# Designing a minibinder against a dehydratase

The target is a dehydratase from Betaproteobacteria.

Target sequence: MAGRVGQTLVVSDWFAIDQPRVNAFAEATEDRQWIHVDAERAAAGPFGSTVVHGFLTLSVIPMFFEQSFPMQQLKLGVNYGLDRVRFPAPLPVGKRIRAHFKLLELHPVAALPPATQGAQLKFEVTIEAEGAAKPVCVSEPIVRWYL

Starting binder sequence: QRRRILKIIDDLFTFAIRVLLKADDDDDGDDDDDDKKDKLEALVVALLLLAARAVRLKRKYEKDGDKDDEEELEKELMKDMKELEKEYYKLKKQ

This is the structural model for those sequences.
């Protein structure tokens, strides 16, 4: 089934992760490494600026989903898991990103009342940074949508 | 007006999922049923692509604000959606 789509289904709008958001994620996860939060040291470091945590870039995928699949009839969406995740390039803080969604798999699952139907979908989600040659995140999230 | 395009998008995605679930539910493992399943799956792809087009129109409307062109584009989306609905009901009756 999903192989018949074979192409990018939806592209999200642009979004930027700013330094305050990175700092909040660093506090929430206790991942305060200098490359993320210390502007002076990061400017002299291997990336030339602070960079977004890979897992923060991954963590905004649900926001990209809501933006790209605005389904009000959906009673519940569950982030079920991922098959694989890669971070091929660093993401400088403040640089604009957007998500490309390609449907890989789609099949029914048992409903969760009061929902009467459930579907499980696997996507390939490629997050590009504006002007970059490589994506900053490539992942295969699995969601369950209950109608 | 903004709510109208959101409803169109919502209906398209929801309908695509329901068509797919119907295609899977009707699969008896018979080769003849596989041909109907293939046609229903092609319809799902068409619905998803139309939904993607509707999402792009919504973004353009929010940025550019040209309301007269937007109404015409919404009418085209509704026409295309109704054509795909007719195809679904033809396949459902087989």
């Amino acid at each position: 089934m999903a192989g018949r789509v074979g192409q990018t289904l939806v592209v999200s709008d642009w979004f930027a992760i700013d330094q305050p958001r990175v700092n909040a994620f660093a506090e929430a996860t206790e991942d305060r490494q200098w490359i993320h939060v210390d502007a002076e040291r990061a400017a002299a470091g291997p990336f030339g600026s602070t960079v977004v945590h890979g897992f923060l870039t991954l963590s905004v995928i649900p926001m990209f989903f809501e933006q790209s699949f605005p389904m009000q009839q959906l009673k519940l969406g569950v982030n079920y898991g991922l098959d694989r995740v890669r971070f091929p390039a660093p993401l400088p803080v403040g640089k604009r990103i957007r998500a490309h969604f390609k449907l890989l798999e789609l099949h029914p699952v048992a409903a969760l009342p009061p929902a009467t139907q459930g579907a499980q979908l696997k996507f390939e989600v490629t997050i590009e940074a504006e002007g970059a040659a490589k994506p900053v995140c490539v992942s295969e999230p699995i969601v369950r949508w209950y109608l | 007006q903004r709510r109208r395009i959101l409803k169109i998008i919502d209906d398209l995605f929801t309908f695509a999922i329901r068509v797919l679930l119907k295609a899977d539910d009707d699969d008896d493992g018979d080769d003849d049923d596989d041909d109907k399943k293939d046609k229903l799956e092609a319809l799902v792809v068409a619905l998803l692509l139309l939904a993607a087009r509707a999402v792009r129109l919504k973004r353009k409307y929010e940025k550019d604000g040209d309301k007269d062109d937007e109404e015409e584009l919404e009418k085209e989306l509704m026409k295309d959606m109704k054509e795909l609905e007719k195809e679904y009901y033809k396949l459902k009756k087989q």

All structures and binding effects here are computed, not measured, and may be mistaken.

## Around target D13 and P108

Candidate 1. Suppose the binder changes A to R at position 42 and R to I at position 59, both in helix 2. What happens to binding?

Result: Predicted binding decreases, so the starting design stays. No reliable pose emerges. Isoleucine cannot replace R59's hydrogen bond to the target's V11 backbone, and R42 might repel nearby target R4.

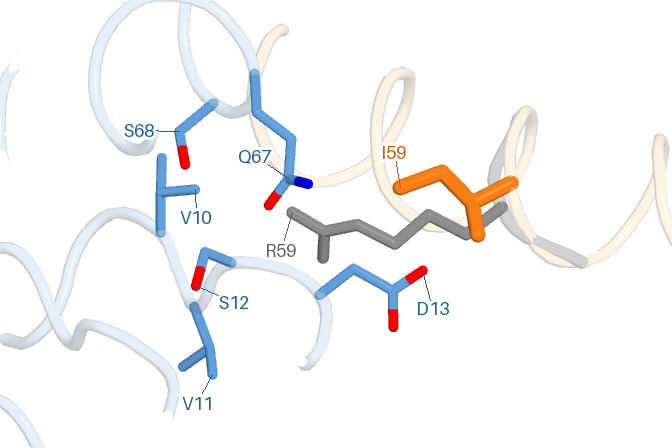
R to I at position 59 near target V11 and D13, with the old side chain gray, the new orange and target residues blue. The close-ups each come from a single predicted structure, whose polar contacts are dashed; the text goes by what most predictions agree on, which may be fewer bonds.

Candidate 2. How does L to I at position 21, with K to A at position 60, compare with the start?

Result: Ahead in predicted binding; both changes are kept. In helix 1, I21 rests on target P108 and Q117 as leucine did, while position 60 makes no lasting contact. Binder L49 gains target L9, but binder E41 loses its salt bridge to target R4. The contacts do not clearly explain the gain.

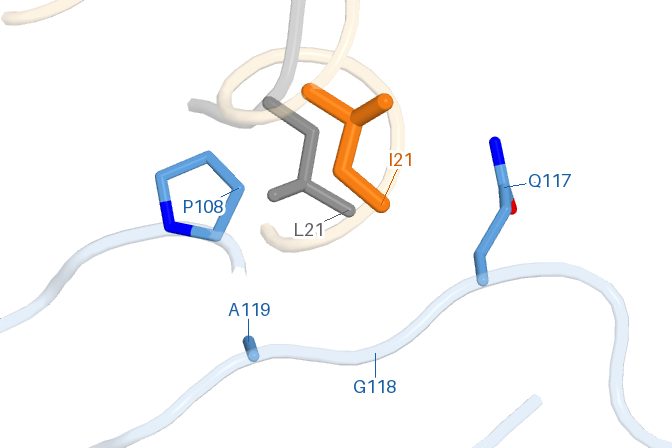
L to I at position 21, beside target P108 and Q117.

Candidate 3. What verdict would you give L to H at position 20 with R to G at position 56?

Result: Strongly unfavourable; predicted binding falls sharply, and both are dropped. The binder's placement becomes uncertain. Histidine may fit poorly where L20 lay against target L106, H107 and P108. R56 only grazed target L9, but glycine could weaken helix 2.

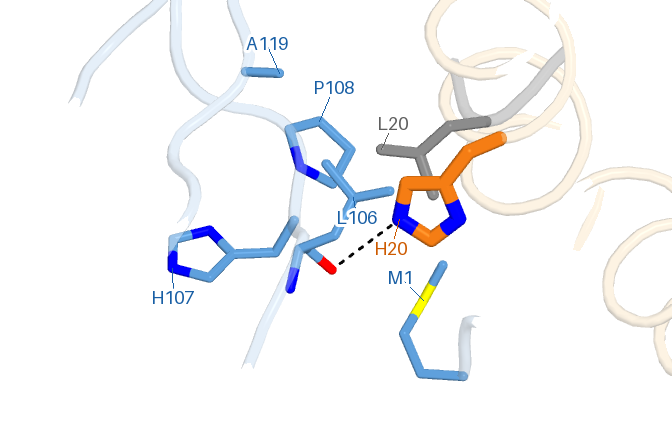
L to H at position 20, near target L106, H107 and P108.

Candidate 4. Do D to S at position 11, T to P at position 14 and L to A at position 20 make a better binder?

Result: No, predicted worse; none is kept. Positions 11 and 14 lose touch with target Q73, and the small A20 reaches only target L106. Proline probably also strains helix 1.

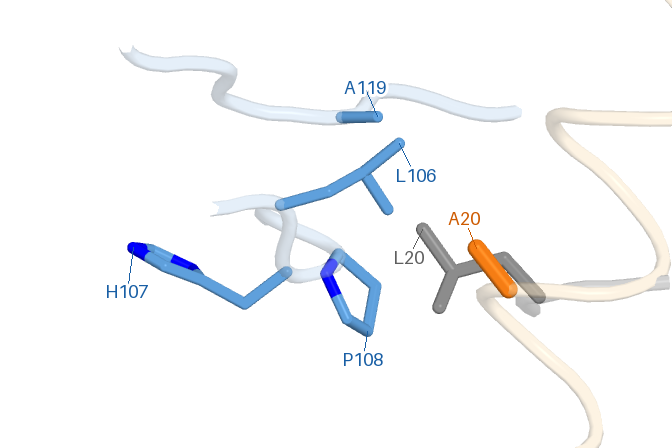
L to A at position 20, near target L106 and P108.

## Along target V11, P108 and L9

Candidate 5. How would you rate R to A at position 18, V to I at position 55 and R to L at position 59?

Result: Most likely harmful to predicted binding, and discarded. The binder shifts. I55 extends its packing from target P70 to V10 and F69, but both arginines' polar contacts disappear: hydrogen bonds to target Q117 and V11, and a salt bridge to target D13. Those losses plausibly outweigh the packing.

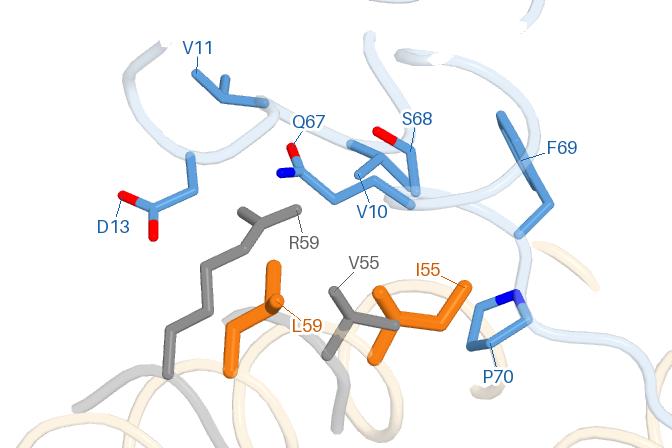
R to L at position 59 and V to I at position 55, near target V11, D13 and P70.

Candidate 6. Suppose we introduce T to F at position 14, L to Y at position 20 and R to N at position 59. What happens to binding?

Result: Predicted binding decreases greatly; none is kept. The model finds no dependable pose. The rings may crowd helix 1 against target Q73, L147 and L106, while asparagine lacks arginine's reach and charge.

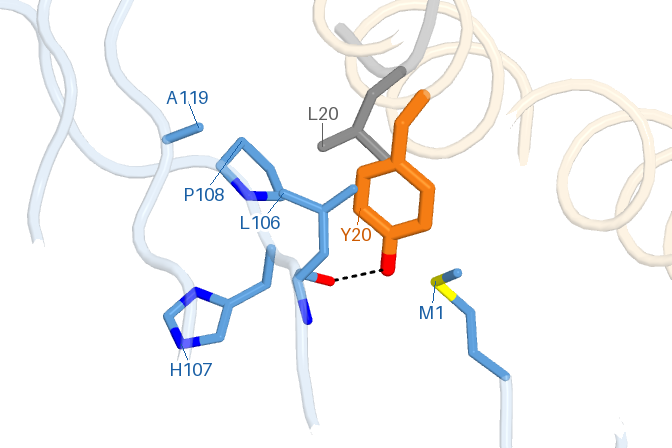
L to Y at position 20, near target L106 and P108.

Candidate 7. How does E to T at position 41, with R to N at position 59, stack up against the best design so far?

Result: Behind it in predicted binding, so both are dropped. T41 gives up packing against target M1. N59 merely brushes target D13, losing the salt bridge and the bond to target V11. Both side chains seem too short.

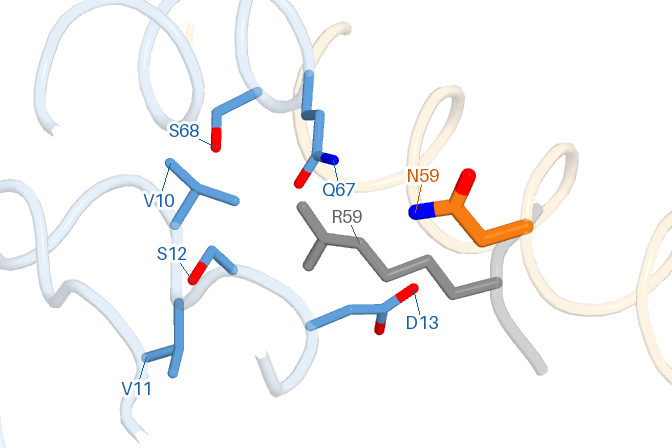
R to N at position 59, near target V11, S12 and D13.

Candidate 8. What is your verdict on D to Q at position 24, D to S at position 38 and L to Q at position 48?

Result: Very unfavourable in the prediction; all are discarded. No trustworthy pose remains. D24 lay against target P108, while D38 and L48 made only glancing contacts. Polar Q48 may suit target L9, L103 and L106 poorly, but the cause is unresolved.

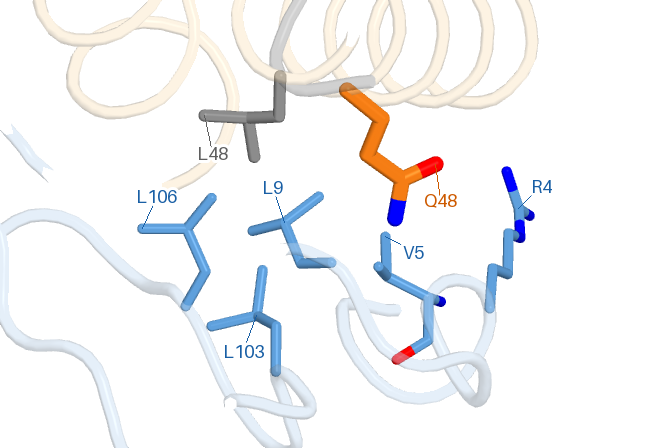
L to Q at position 48, laid onto the earlier pose near target L9, L103 and L106.

## The target's F69 to Q73 loop and the L106 patch

Candidate 9. Do R to Y at position 3 and D to S at position 10 make a better binder?

Result: Yes, predicted better; both carry forward. Position 3 has no stable target contact either way. S10 loses aspartate's bonds to target Q73 but keeps the one to the Q72 backbone, and binder L6 gains target P70. A small, neutral residue may sit more easily against this loop.

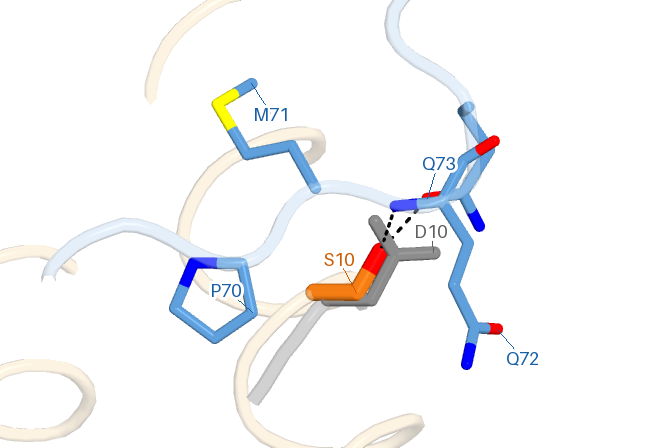
D to S at position 10, beside target M71, Q72 and Q73.

Candidate 10. How would you rate F to Y at position 13 together with R to N at position 59?

Result: Probably harmful to predicted binding; the pair is dropped. Y13 retains packing on target F69 and M71 and adds a hydrogen bond to the S68 backbone. N59 again loses the bond to target V11 and the bridge to D13, making it the likelier liability.

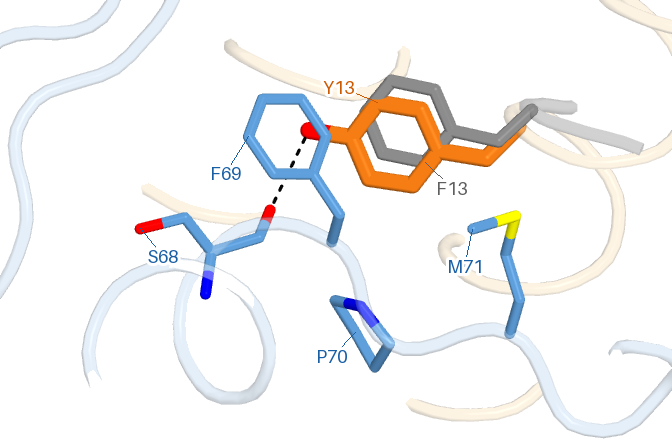
F to Y at position 13, near target S68, F69 and M71.

Candidate 11. Suppose we make K to W at position 7, L to Q at position 20 and E to L at position 70. What happens to binding?

Result: Predicted binding increases, and all three are kept. Lysine only skimmed target Q72, whereas W7's broad ring covers Q72 and Q73, a plausible source of the gain. Q20 retains target M1 and L106 but releases H107 and P108. L70, in helix 3, makes no lasting target contact. Binder E41 regains its bridge to target R4.

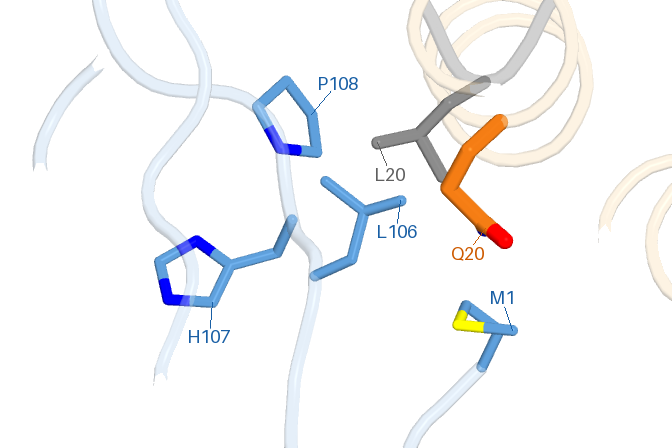
L to Q at position 20, near target M1 and L106.

Candidate 12. How do W to K at position 7, Q to L at position 20 and D to E at position 24 compare with the best design so far?

Result: Behind in predicted binding; none is kept. L20 recovers target H107 and P108, and E24 touches P108 as aspartate did, but tryptophan's packing is gone. This suggests that W7, Q20 or both are useful, although E24 clouds the comparison.

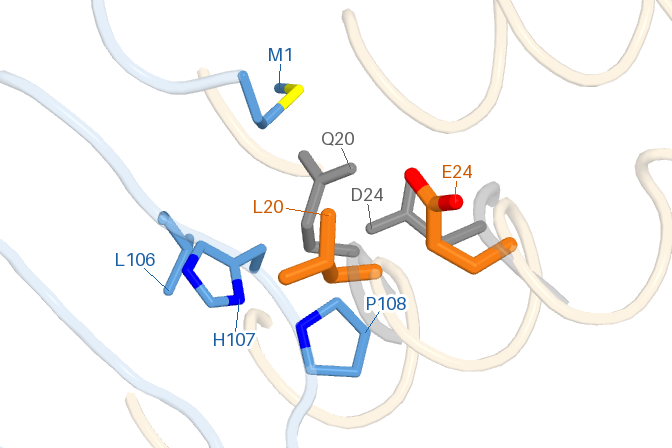
Q to L at position 20 and D to E at position 24, near target L106 and P108.

Candidate 13. What verdict would you give I to K at position 17 with E to L at position 41?

Result: Strongly unfavourable; predicted binding plunges, and both are dropped. The pose is unresolved. Lysine would put a charge where I17 meets hydrophobic target W145 and L147, and leucine cannot form E41's bridge to target R4. Either could be responsible.

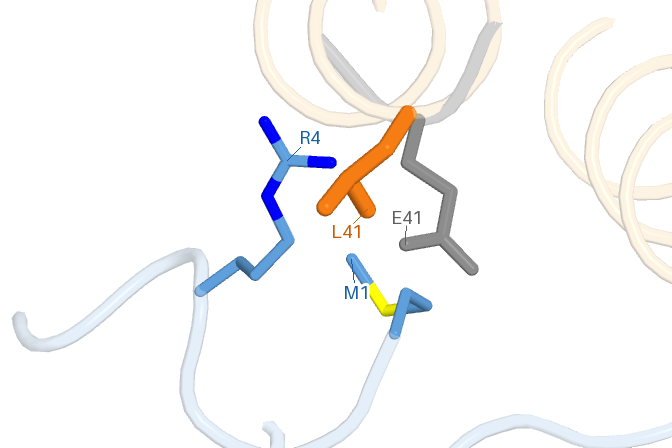
E to L at position 41, laid onto the earlier pose near target M1 and R4.

Candidate 14. Do F to Y at position 13 and Y to A at position 61 make a better binder?

Result: Yes, predicted better; both carry forward. Y13 again adds the bond to the target's S68 backbone, now with R59 intact. Position 61 has no steady target contact, though a possible repulsion between binder E62 and target D13 disappears. This supports, without proving, the idea that N59 held back candidate 10.

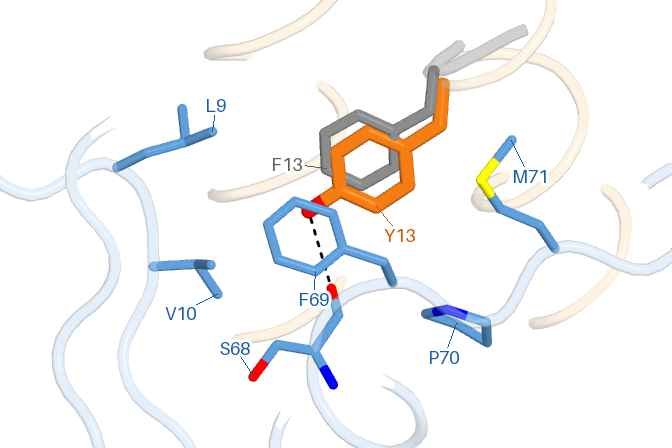
F to Y at position 13, beside target S68, F69 and M71.

## The target's N-terminal stretch and P108

Candidate 15. How would you rate A to G at position 52, R to E at position 56 and K to E at position 67?

Result: Likely beneficial to predicted binding; all three are kept. E56 gains a hydrogen bond to the target's V11 backbone that arginine lacked. G52 loosens contact with target L9 and V10, perhaps making room, since binder L48 and L49 now meet L9. Position 67 makes no stable target contact.

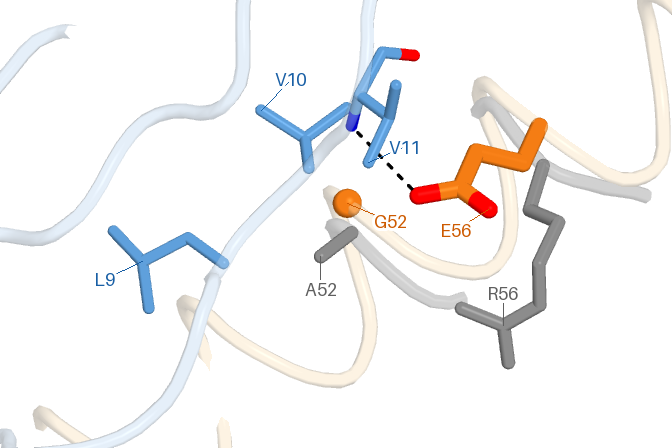
A to G at position 52 and R to E at position 56, along target L9, V10 and V11.

Candidate 16. Suppose we introduce D to Q at position 24 and E to D at position 56. What happens to binding?

Result: Predicted binding decreases, so neither is kept. Q24 still touches target P108, but D56 loses the bond to target V11. Aspartate has glutamate's charge and is one carbon shorter, so reach probably matters.

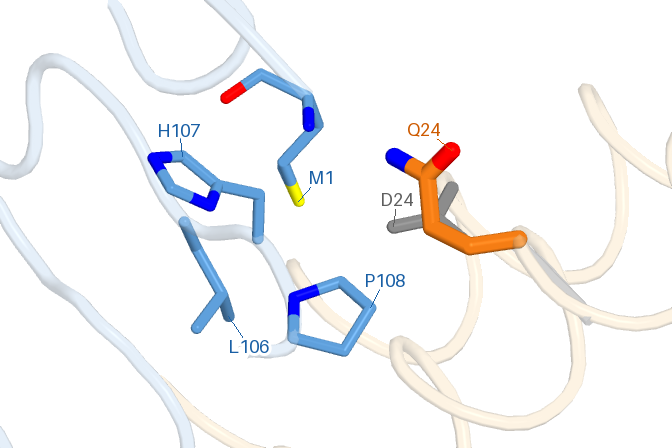
D to Q at position 24, beside target P108.

Candidate 17. How does V to D at position 45, with K to R at position 63, stack up against the best design so far?

Result: Roughly level in predicted binding; neither is adopted. D45 keeps valine's contact with target V5 and adds a salt bridge to R4, while R63 loses lysine's bridge to target D13. The effects may cancel.

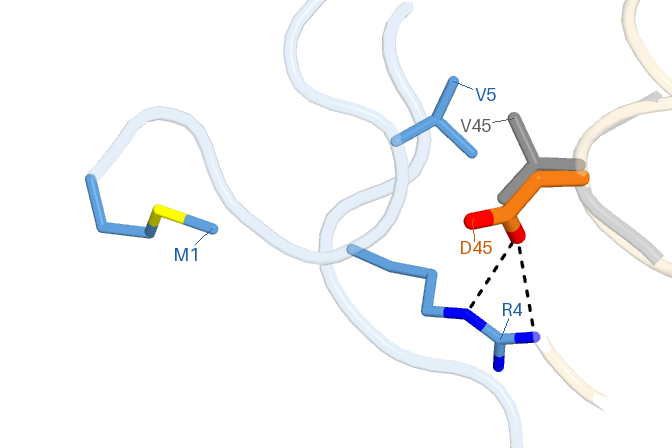
V to D at position 45, near target R4 and V5.

## What this target wants

Candidate 15 is the best design overall, predicted to bind far better than the start.

Final binder sequence: QRYRILWIISDLYTFAIRVQIKADDDDDGDDDDDDKKDKLEALVVALLLLAGRAVELKRAAEKDGDEDDLEELEKELMKDMKELEKEYYKLKKQ

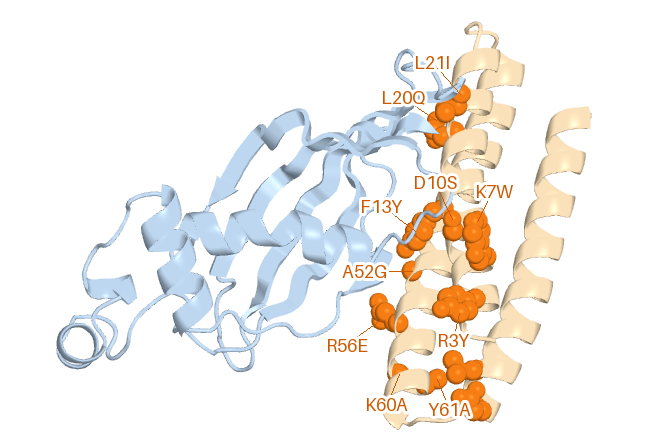
The final complex, with the target pale blue, the binder pale orange and side chains that differ from the start as orange spheres.

Changes always came in groups, so individual preferences are inferences. On helix 1, the predictions favor W7, a small polar S10 and Y13 along target S68 to Q73, with D11 and T14 bonding to target Q73. They favor hydrophobic I17 against target W145 and L147, R18 and I21 at target Q117, and Q20 beside target M1 and L106.

On helix 2, they favor long polar side chains: E41 for target R4, E56 and R59 for the target's V11 backbone, and K63 for target D13. Nonpolar L48, L49 and V55 cover target L9, V10 and P70.

The predictions argue against replacing R59, shortening E56, or removing the charge at position 41. They also discourage proline or a bulky ring at position 14, a charge at 17, a ring at 20 and a polar residue at 48.